Designing a minibinder for a YbaB/EbfC family protein

The target was a YbaB/EbfC DNA-binding family protein from Rhodococcus.

Target sequence: MDTNQTIPVTATAQNAAGTIRVRATDEGLPIDLRIDPRELRFGAAQLAEAIVALNRRAALEAAILRREQLSAQGVHSDVLDRMGMPTRDDLPDLEHDEGGHGTHPTWMHRPL

Starting binder sequence: SKELKKQYKKLANVLIDKMLASLIASSASSSSSSSESEIEKKKRELRDRISSLIHRIEEQLKEEEEEQ

This is the structural model for those sequences.
């Protein structure tokens, strides 16, 4: 009975200042956008680049949640891998382990 | 406020261009068959969504200005 939900998986991402927030589906479609008007001071093109980057991150998080949902329903990880479903290792900073040794841009976490 | 509306229109156009380019690049790496109809549907959906989202932001800011 509780498995009859068909609500699409979505996730949000925001910039460090909290002035831009994007919600996206696991397919990459933005469904919500909040912008502090101060962000327009730097021009629409620069703001658009920030929104695109956040949308990509939100979509990745949504896809990870979708993979976890499928795994909880019994889909084997081999199948999920062949579908190209991301894991939390594909997210920088969320797993706390700095995302792996081979692709870690450690400068992203370090103060200058 | 007129300047703000102008900037939101510019933002919507730039977002549409950038996100369509991202969609096309991702599709080019994954498909080589009769996918142009599917790509056009995705382009239309993305354009409509971005326009709607920017419209909502404009309306929310307008309402905030009237409440002060």
């Amino acid at each position: 009975m509780d498995t009859n939900q068909t609500i699409p998986v979505t996730a949000t991402a925001q910039n460090a200042a909290g002035t831009i927030r994007v919600r996206a589906t696991d397919e990459g479609l933005p469904i919500d956008l909040r912008i502090d008007p101060r962000e327009l001071r730097f021009g629409a093109a620069q703001l658009a680049e920030a929104i695109v980057a956040l949308n990509r991150r939100a979509a990745l998080e949504a896809a990870i949640l979708r993979r976890e949902q499928l795994s909880a329903q019994g889909v084997h990880s081999d199948v999920l891998d062949r579908m190209g479903m991301p894991t939390r290792d594909d997210l920088p900073d969320l797993e706390h382990d700095e995302g792996g040794h081979g692709t870690h841009p450690t400068w992203m976490h370090r103060p200058l | 406020s007129k300047e703000l509306k102008k900037q939101y229109k510019k933002l919507a156009n730039v977002l549409i261009d950038k996100m369509l380019a991202s969609l096309i690049a991702s599709s080019a790496s994954s498909s080589s068959s009769s996918s142009e109809s599917e790509i056009e549907k995705k382009k239309r959906e993305l354009r409509d969504r971005i326009s709607s989202l920017i419209h909502r932001i404009e309306e929310q800011l307008k309402e905030e200005e009237e409440e002060q």

All structures here were modeled, and every effect on binding is a prediction rather than a measurement.

The first variant combined Q7K, Y8W and L53Y. Gln7 and Tyr8, in the binder's first helix, lay against target Leu40, while Leu53, in its second helix, covered target Pro30 through Leu33. Following these changes, the binder was predicted to bind less tightly, and the starting design remained the template. Trp8 reached target Ile35 and Pro37, and Tyr53 hydrogen-bonded to the backbone of target Ile31, but binder positions 49 and 53 lost touch with target Pro30. The larger rings may have disturbed the surrounding fit.

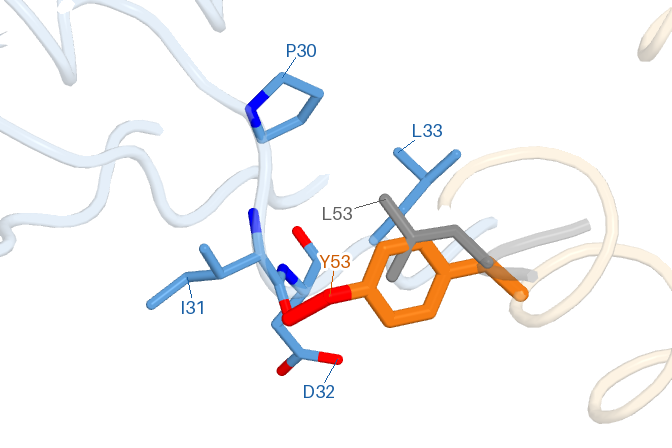
L53Y beside target Pro30 through Leu33, with the old side chain in gray, the new one in orange and target residues in blue. The close-ups each come from a single predicted structure, whose polar contacts are dashed; the text goes by what most predictions agree on, which may be fewer bonds.

Next came L4M, L11N and E45K. Leu4 grazed target Leu40, Glu45 met target Leu29, and Leu11 nestled among Ala44, Leu47, Ala48 and Ile51 on a target helix. In terms of predicted binding, this was a large step backward from the template. The variant could not be reliably placed on the target, plausibly because polar asparagine suited the hydrophobic patch around position 11 poorly.

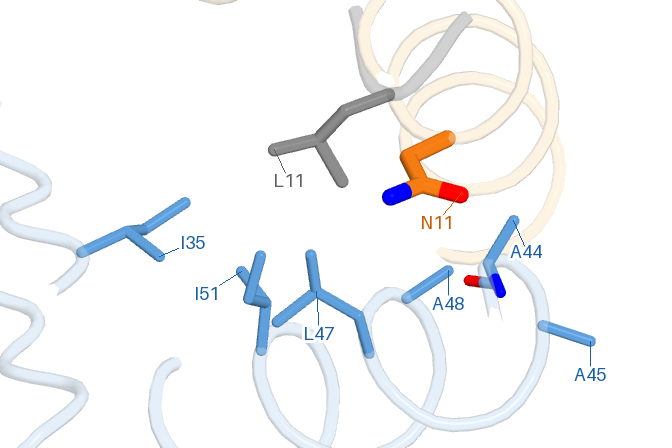
L11N with target Ala44, Leu47, Ala48 and Ile51.

Y8H, L11R and L53V altered the binder's contacts with target Leu40, the hydrophobic patch and the Pro30 to Leu33 stretch, respectively. For this variant, binding was expected to be far weaker than the template's. No dependable complex emerged. Burying a charged arginine among nonpolar side chains was a likely cost, although the other changes could have contributed.

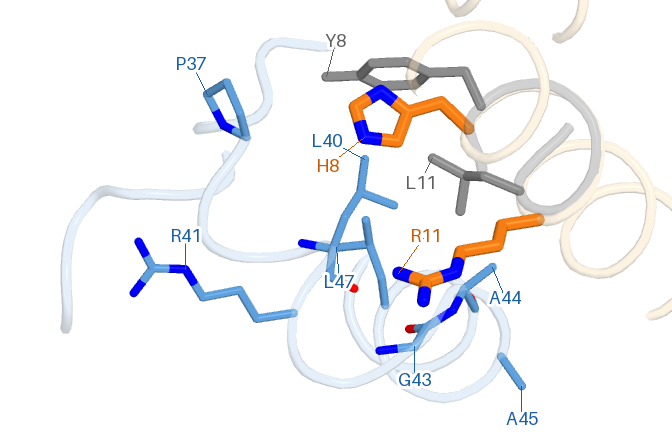
L11R and Y8H, overlaid on the template's pose, near target Pro37, Leu40, Ala44 and Leu47.

Another variant carried Y8F, S32V and R49N. Tyr8 touched target Leu40, Ser32 sat in a binder loop without lasting target contact, and Arg49 lay across target Leu29, Pro30 and Ile31. The set was predicted to be beneficial for binding and became the template. Phe8 kept its neighbor, Val32 stayed free, and binder Leu46 gained contact with target Leu29. Asn49 hydrogen-bonded to the backbone of target Pro30, suggesting that a short amide anchored this loop better than a flexible arginine.

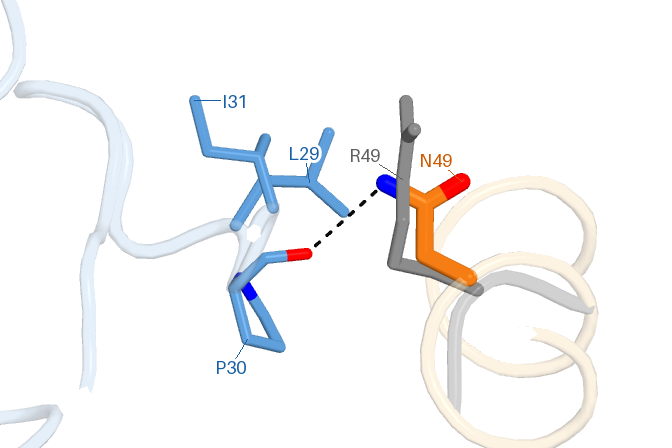
R49N with target Leu29, Pro30 and Ile31.

E45A, L46I and E67N all fell in the second helix. Glu45 touched target Leu29, Leu46 touched target Leu29 and Pro30, and Glu67 had no regular partner. The changes rendered the binder more potent at binding in the model and were carried forward. Ala45 still met target Leu29, Ile46 only brushed it, and Asn67 remained unengaged. These contacts did not explain the gain, though alanine generally stabilizes helices.

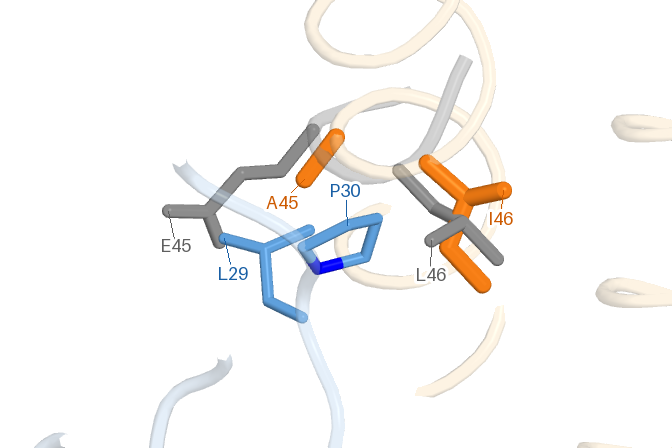
L46I and E45A beside target Leu29 and Pro30.

L11P, I46N and I50F followed. Leu11 occupied the hydrophobic patch, while Ile46 and Ile50 lightly touched target Leu29 and Pro30, respectively. With these changes, the binder was predicted to bind much less tightly than the template. Its position on the target was uncertain. Proline lacks the backbone hydrogen that a helix uses for bonding, so it may have distorted the first helix.

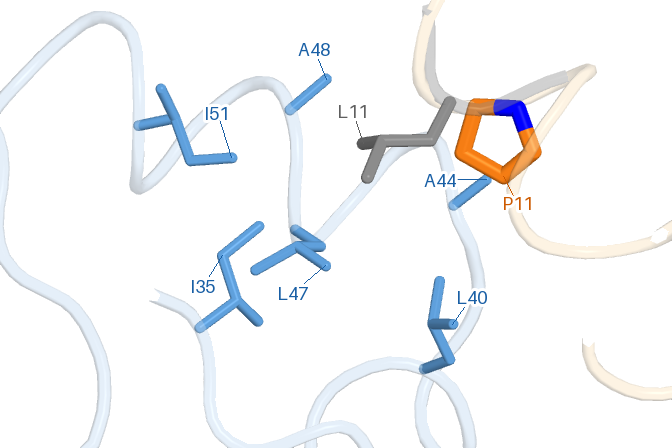
L11P, overlaid on the template's pose, with target Leu40, Ala44, Leu47, Ala48 and Ile51.

The next changes were L15A, A25Y and K42F. Leu15 rested on target Ala48 and Ile51, Ala25 made no consistent contact, and Lys42 skimmed target Glu27. For computed binding, this was a major setback relative to the template. The model settled on no clear arrangement. Alanine at position 15 was perhaps too short to cover its share of the hydrophobic patch, but that change was not tested alone.

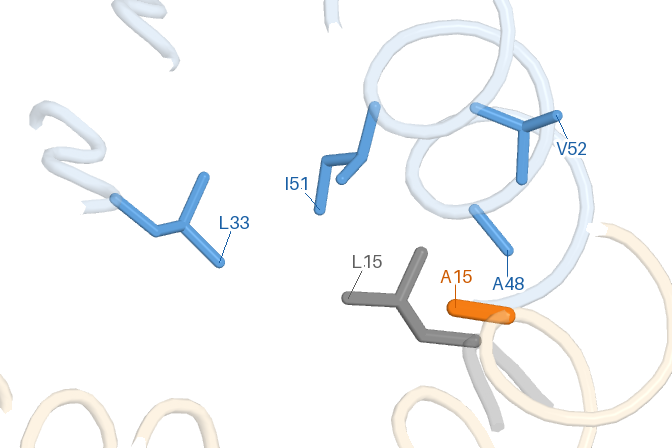
L15A with target Leu33, Ala48, Ile51 and Val52.

M19W, I57Y and L61F each introduced an aromatic side chain. Met19 had contacted target Pro30, Val52 and Asn55, Ile57 had met target Leu33 and Ile35, and Leu61 had rested on target Pro37. Binding of this variant was expected to be much weaker than the template's. No trustworthy bound structure was obtained, and the combined bulk may have kept the helices from seating.

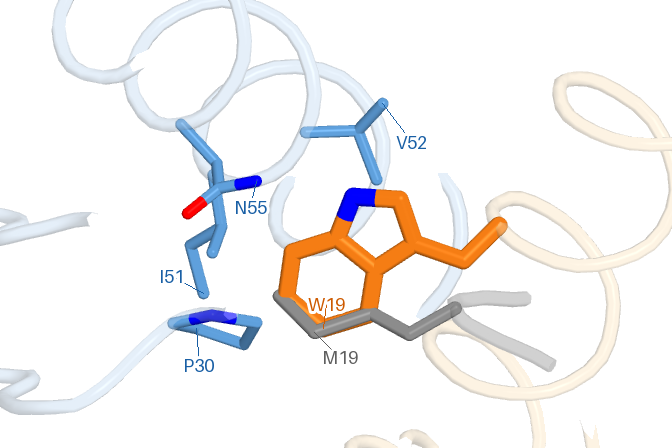
M19W with target Pro30, Ile51, Val52 and Asn55.

F8V, L53K and R56Y were then made together. Phe8 touched target Leu40, Leu53 covered target Pro30 through Leu33, and Arg56 formed a salt bridge with target Asp32. The combination was predicted to be highly detrimental to binding relative to the template. Val8 scarcely reached target Leu40, Tyr56 lost the salt bridge, and the first helix shed other contacts. Lys53, like the earlier tyrosine, hydrogen-bonded to the backbone of target Ile31 but left target Pro30. That bond apparently could not repay the losses.

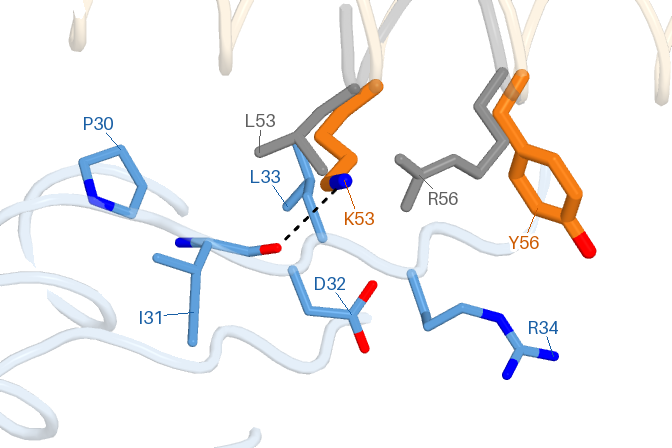
L53K and R56Y along target Pro30 through Arg34.

In the variant with K5T, S34L and I57N, neither Lys5 nor Ser34 had a steady partner, whereas Ile57 lay against Leu33 and Ile35 of a target strand. The changes rendered the binder more potent in predicted binding, and it became the template. Asn57 hydrogen-bonded to the backbone of both strand residues, and binder Lys42 gained a salt bridge with target Glu27. Since Thr5 and Leu34 stayed unengaged, pairing of the amide with exposed strand backbone was the likeliest explanation, though it was not isolated.

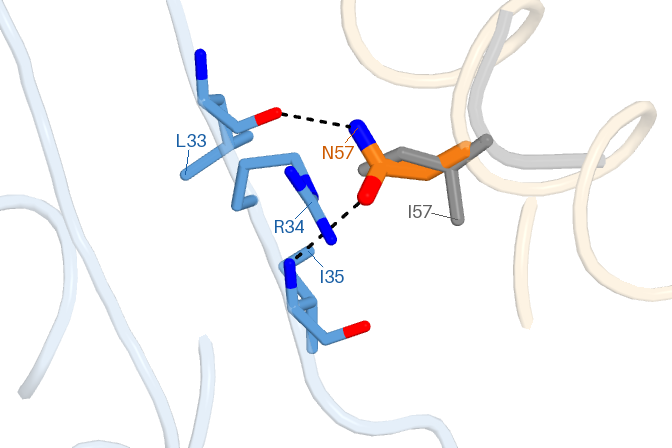
I57N with target Leu33, Arg34 and Ile35.

L11Y, L15M and L61N replaced the leucines on the hydrophobic patch and the one against target Pro37. After these changes, the binder was predicted to hold the target far less tightly than the template did. It found no well-defined placement. Tyrosine may have been too large for the space at position 11, with the other replacements possibly adding to the cost.

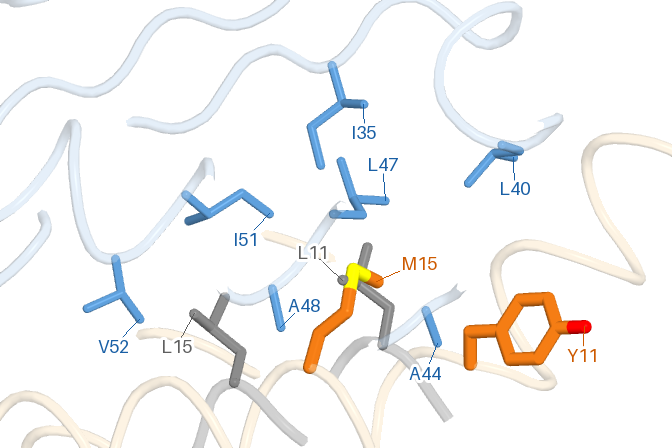
L11Y and L15M with target Ala44, Leu47, Ala48, Ile51 and Val52.

F8Y, M19L and K42R came next. Phe8 touched target Leu40, Met19 reached target Pro30, Val52 and Asn55, and Lys42 paired with target Glu27. In terms of modeled binding, the variant was an improvement and became the template. Tyr8 kept the same contact, Leu19 retained only target Pro30, and Arg42 lay against target Glu27 while preserving the salt bridge. That closer pairing, or leucine's lower flexibility compared with methionine, may have helped.

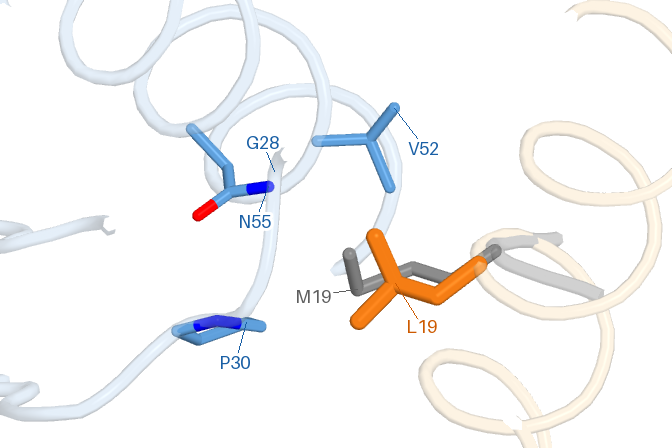
M19L with target Gly28, Pro30, Val52 and Asn55.

L11F, R42Q and R56K changed the leucine facing target Leu47, Ala48 and Ile51, along with the arginines paired with target Glu27 and Asp32. For this variant, expected binding fell far below the template's. The complex could not be modeled with confidence. A rigid ring probably fitted position 11 poorly, and neutral glutamine could not form a salt bridge.

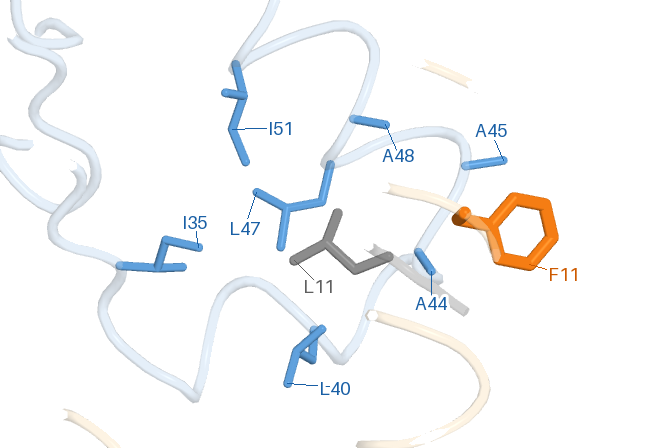
L11F, overlaid on the template's pose, with target Leu40, Ala44, Leu47, Ala48 and Ile51.

Another variant combined K18R, I50M and L61I. Lys18 lay along target Ala48 and Val52 and formed a salt bridge with target Glu49, while Ile50 and Leu61 touched target Pro30 and Pro37, respectively. The set was predicted to be detrimental to binding, so the template stood. Met50 and Ile61 kept their partners, and Arg18 kept the salt bridge but lost target Ala48. Binder Asn57 also packed less against target Ile35, although binder Ile54 gained target Leu33. These small shifts offered no clear cause.

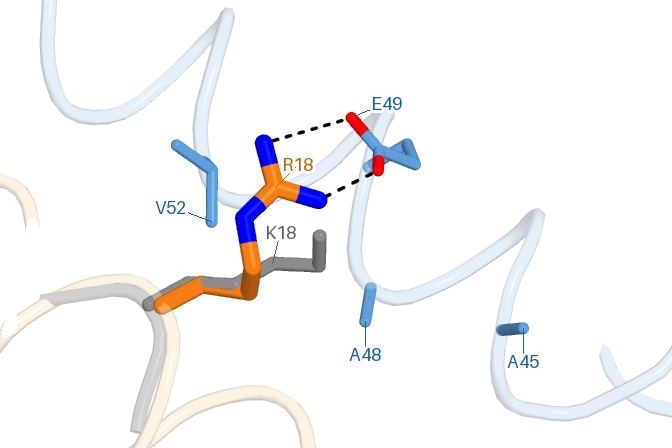
K18R with target Ala45, Ala48, Glu49 and Val52.

L11V, L53F and R56K altered the residues facing the target's hydrophobic patch, its Pro30 to Leu33 stretch and its Asp32. They rendered the binder less potent than the template in computed binding. Val11 touched target Ala44 and Leu47 but not Ala48 or Ile51, Phe53 kept leucine's neighbors, and Lys56 hardly reached target Asp32. The shorter side chains at positions 11 and 56 plausibly accounted for the decline.

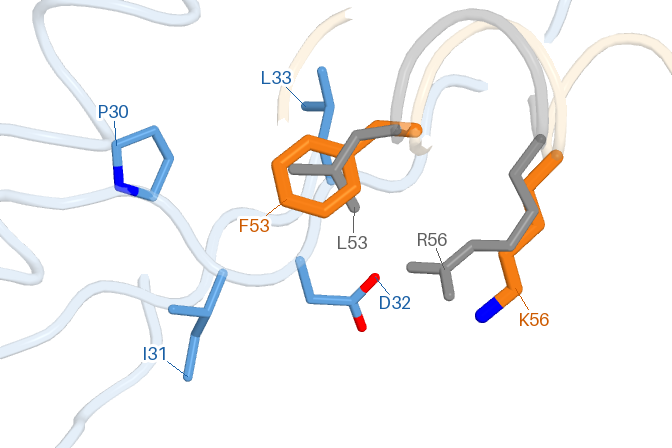
L53F and R56K along target Pro30 through Leu33.

K10R, I46Q and R56K were also tried. Lys10 rested on target Ala44, Ile46 grazed target Leu29, and Arg56 paired with target Asp32. Following these changes, the binder was predicted to bind far less tightly than the template. All the new residues kept those contacts, including the salt bridge. Elsewhere, however, binder Arg42 lost its bridge to target Glu27, binder Ala45 left target Leu29, and binder Leu19 moved from target Pro30 to Val52. The binder seemed to have loosened from the target loop.

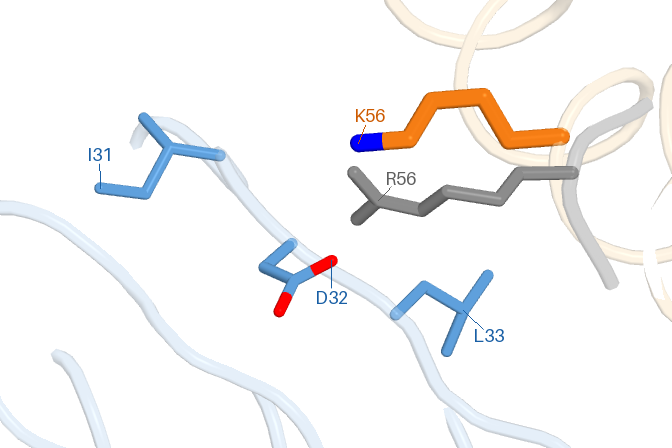
R56K with target Ile31, Asp32 and Leu33.

Q7M, L11K and R56H replaced a glutamine that brushed target Leu40 and Ala44, the leucine in the hydrophobic patch, and the arginine paired with target Asp32. In terms of predicted binding, this was a long step backward from the template. No reliable binding geometry was found. Lysine probably brought charge into a nonpolar site, while a mostly neutral histidine would have been a poor partner for aspartate.

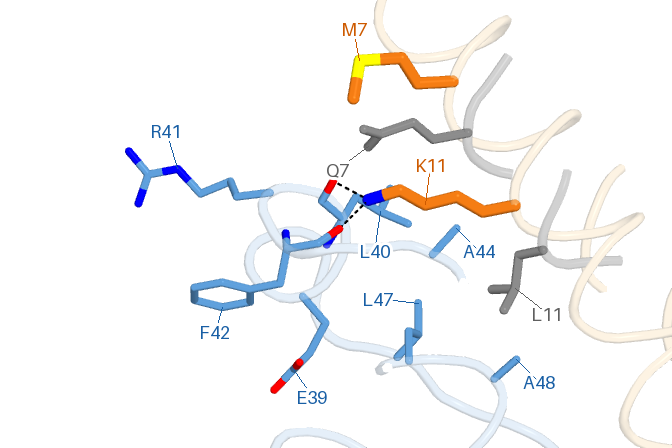
L11K and Q7M with target Leu40, Ala44, Leu47 and Ala48.

The best design was therefore the template established by F8Y, M19L and K42R, which was predicted to bind far better than the starting binder, with a confidently modeled interface. With position 8 back to tyrosine, it differed from the start by K5T, M19L, S32V, S34L, K42R, E45A, L46I, R49N, I57N and E67N.

Final binder sequence: SKELTKQYKKLANVLIDKLLASLIASSASSSVSLSESEIEKRKRAIRDNISSLIHRNEEQLKEEEENQ

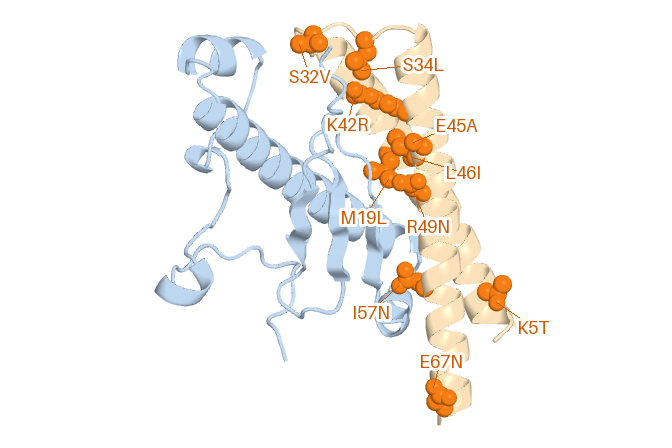
The whole final complex, with the target in pale blue, the binder in pale orange and side chains that differ from the start as orange spheres.

Because changes always came in groups, the preferences of single positions remained inferences. On the binder's first helix, the predictions favored Leu11 and Leu15 against the target's hydrophobic patch, flanked by an aromatic residue at position 8 on target Leu40, Lys18 paired with target Glu49, and Leu19 on target Pro30. On the second helix, they favored asparagines at positions 49 and 57 to hydrogen-bond with target backbone, Leu53 between them, Leu61 on target Pro37, and arginines at positions 42 and 56 opposite target Glu27 and Asp32.

The predictions disfavored every variant that replaced Leu11, whether with a polar, charged, aromatic or smaller residue or with proline, and likewise every variant that replaced Leu15, Leu53, Arg56 or Leu61. Overall, they favored medium-sized aliphatic side chains over added aromatic bulk on the target's nonpolar surfaces, short amides beside its exposed backbone, and positive charges facing its acidic residues.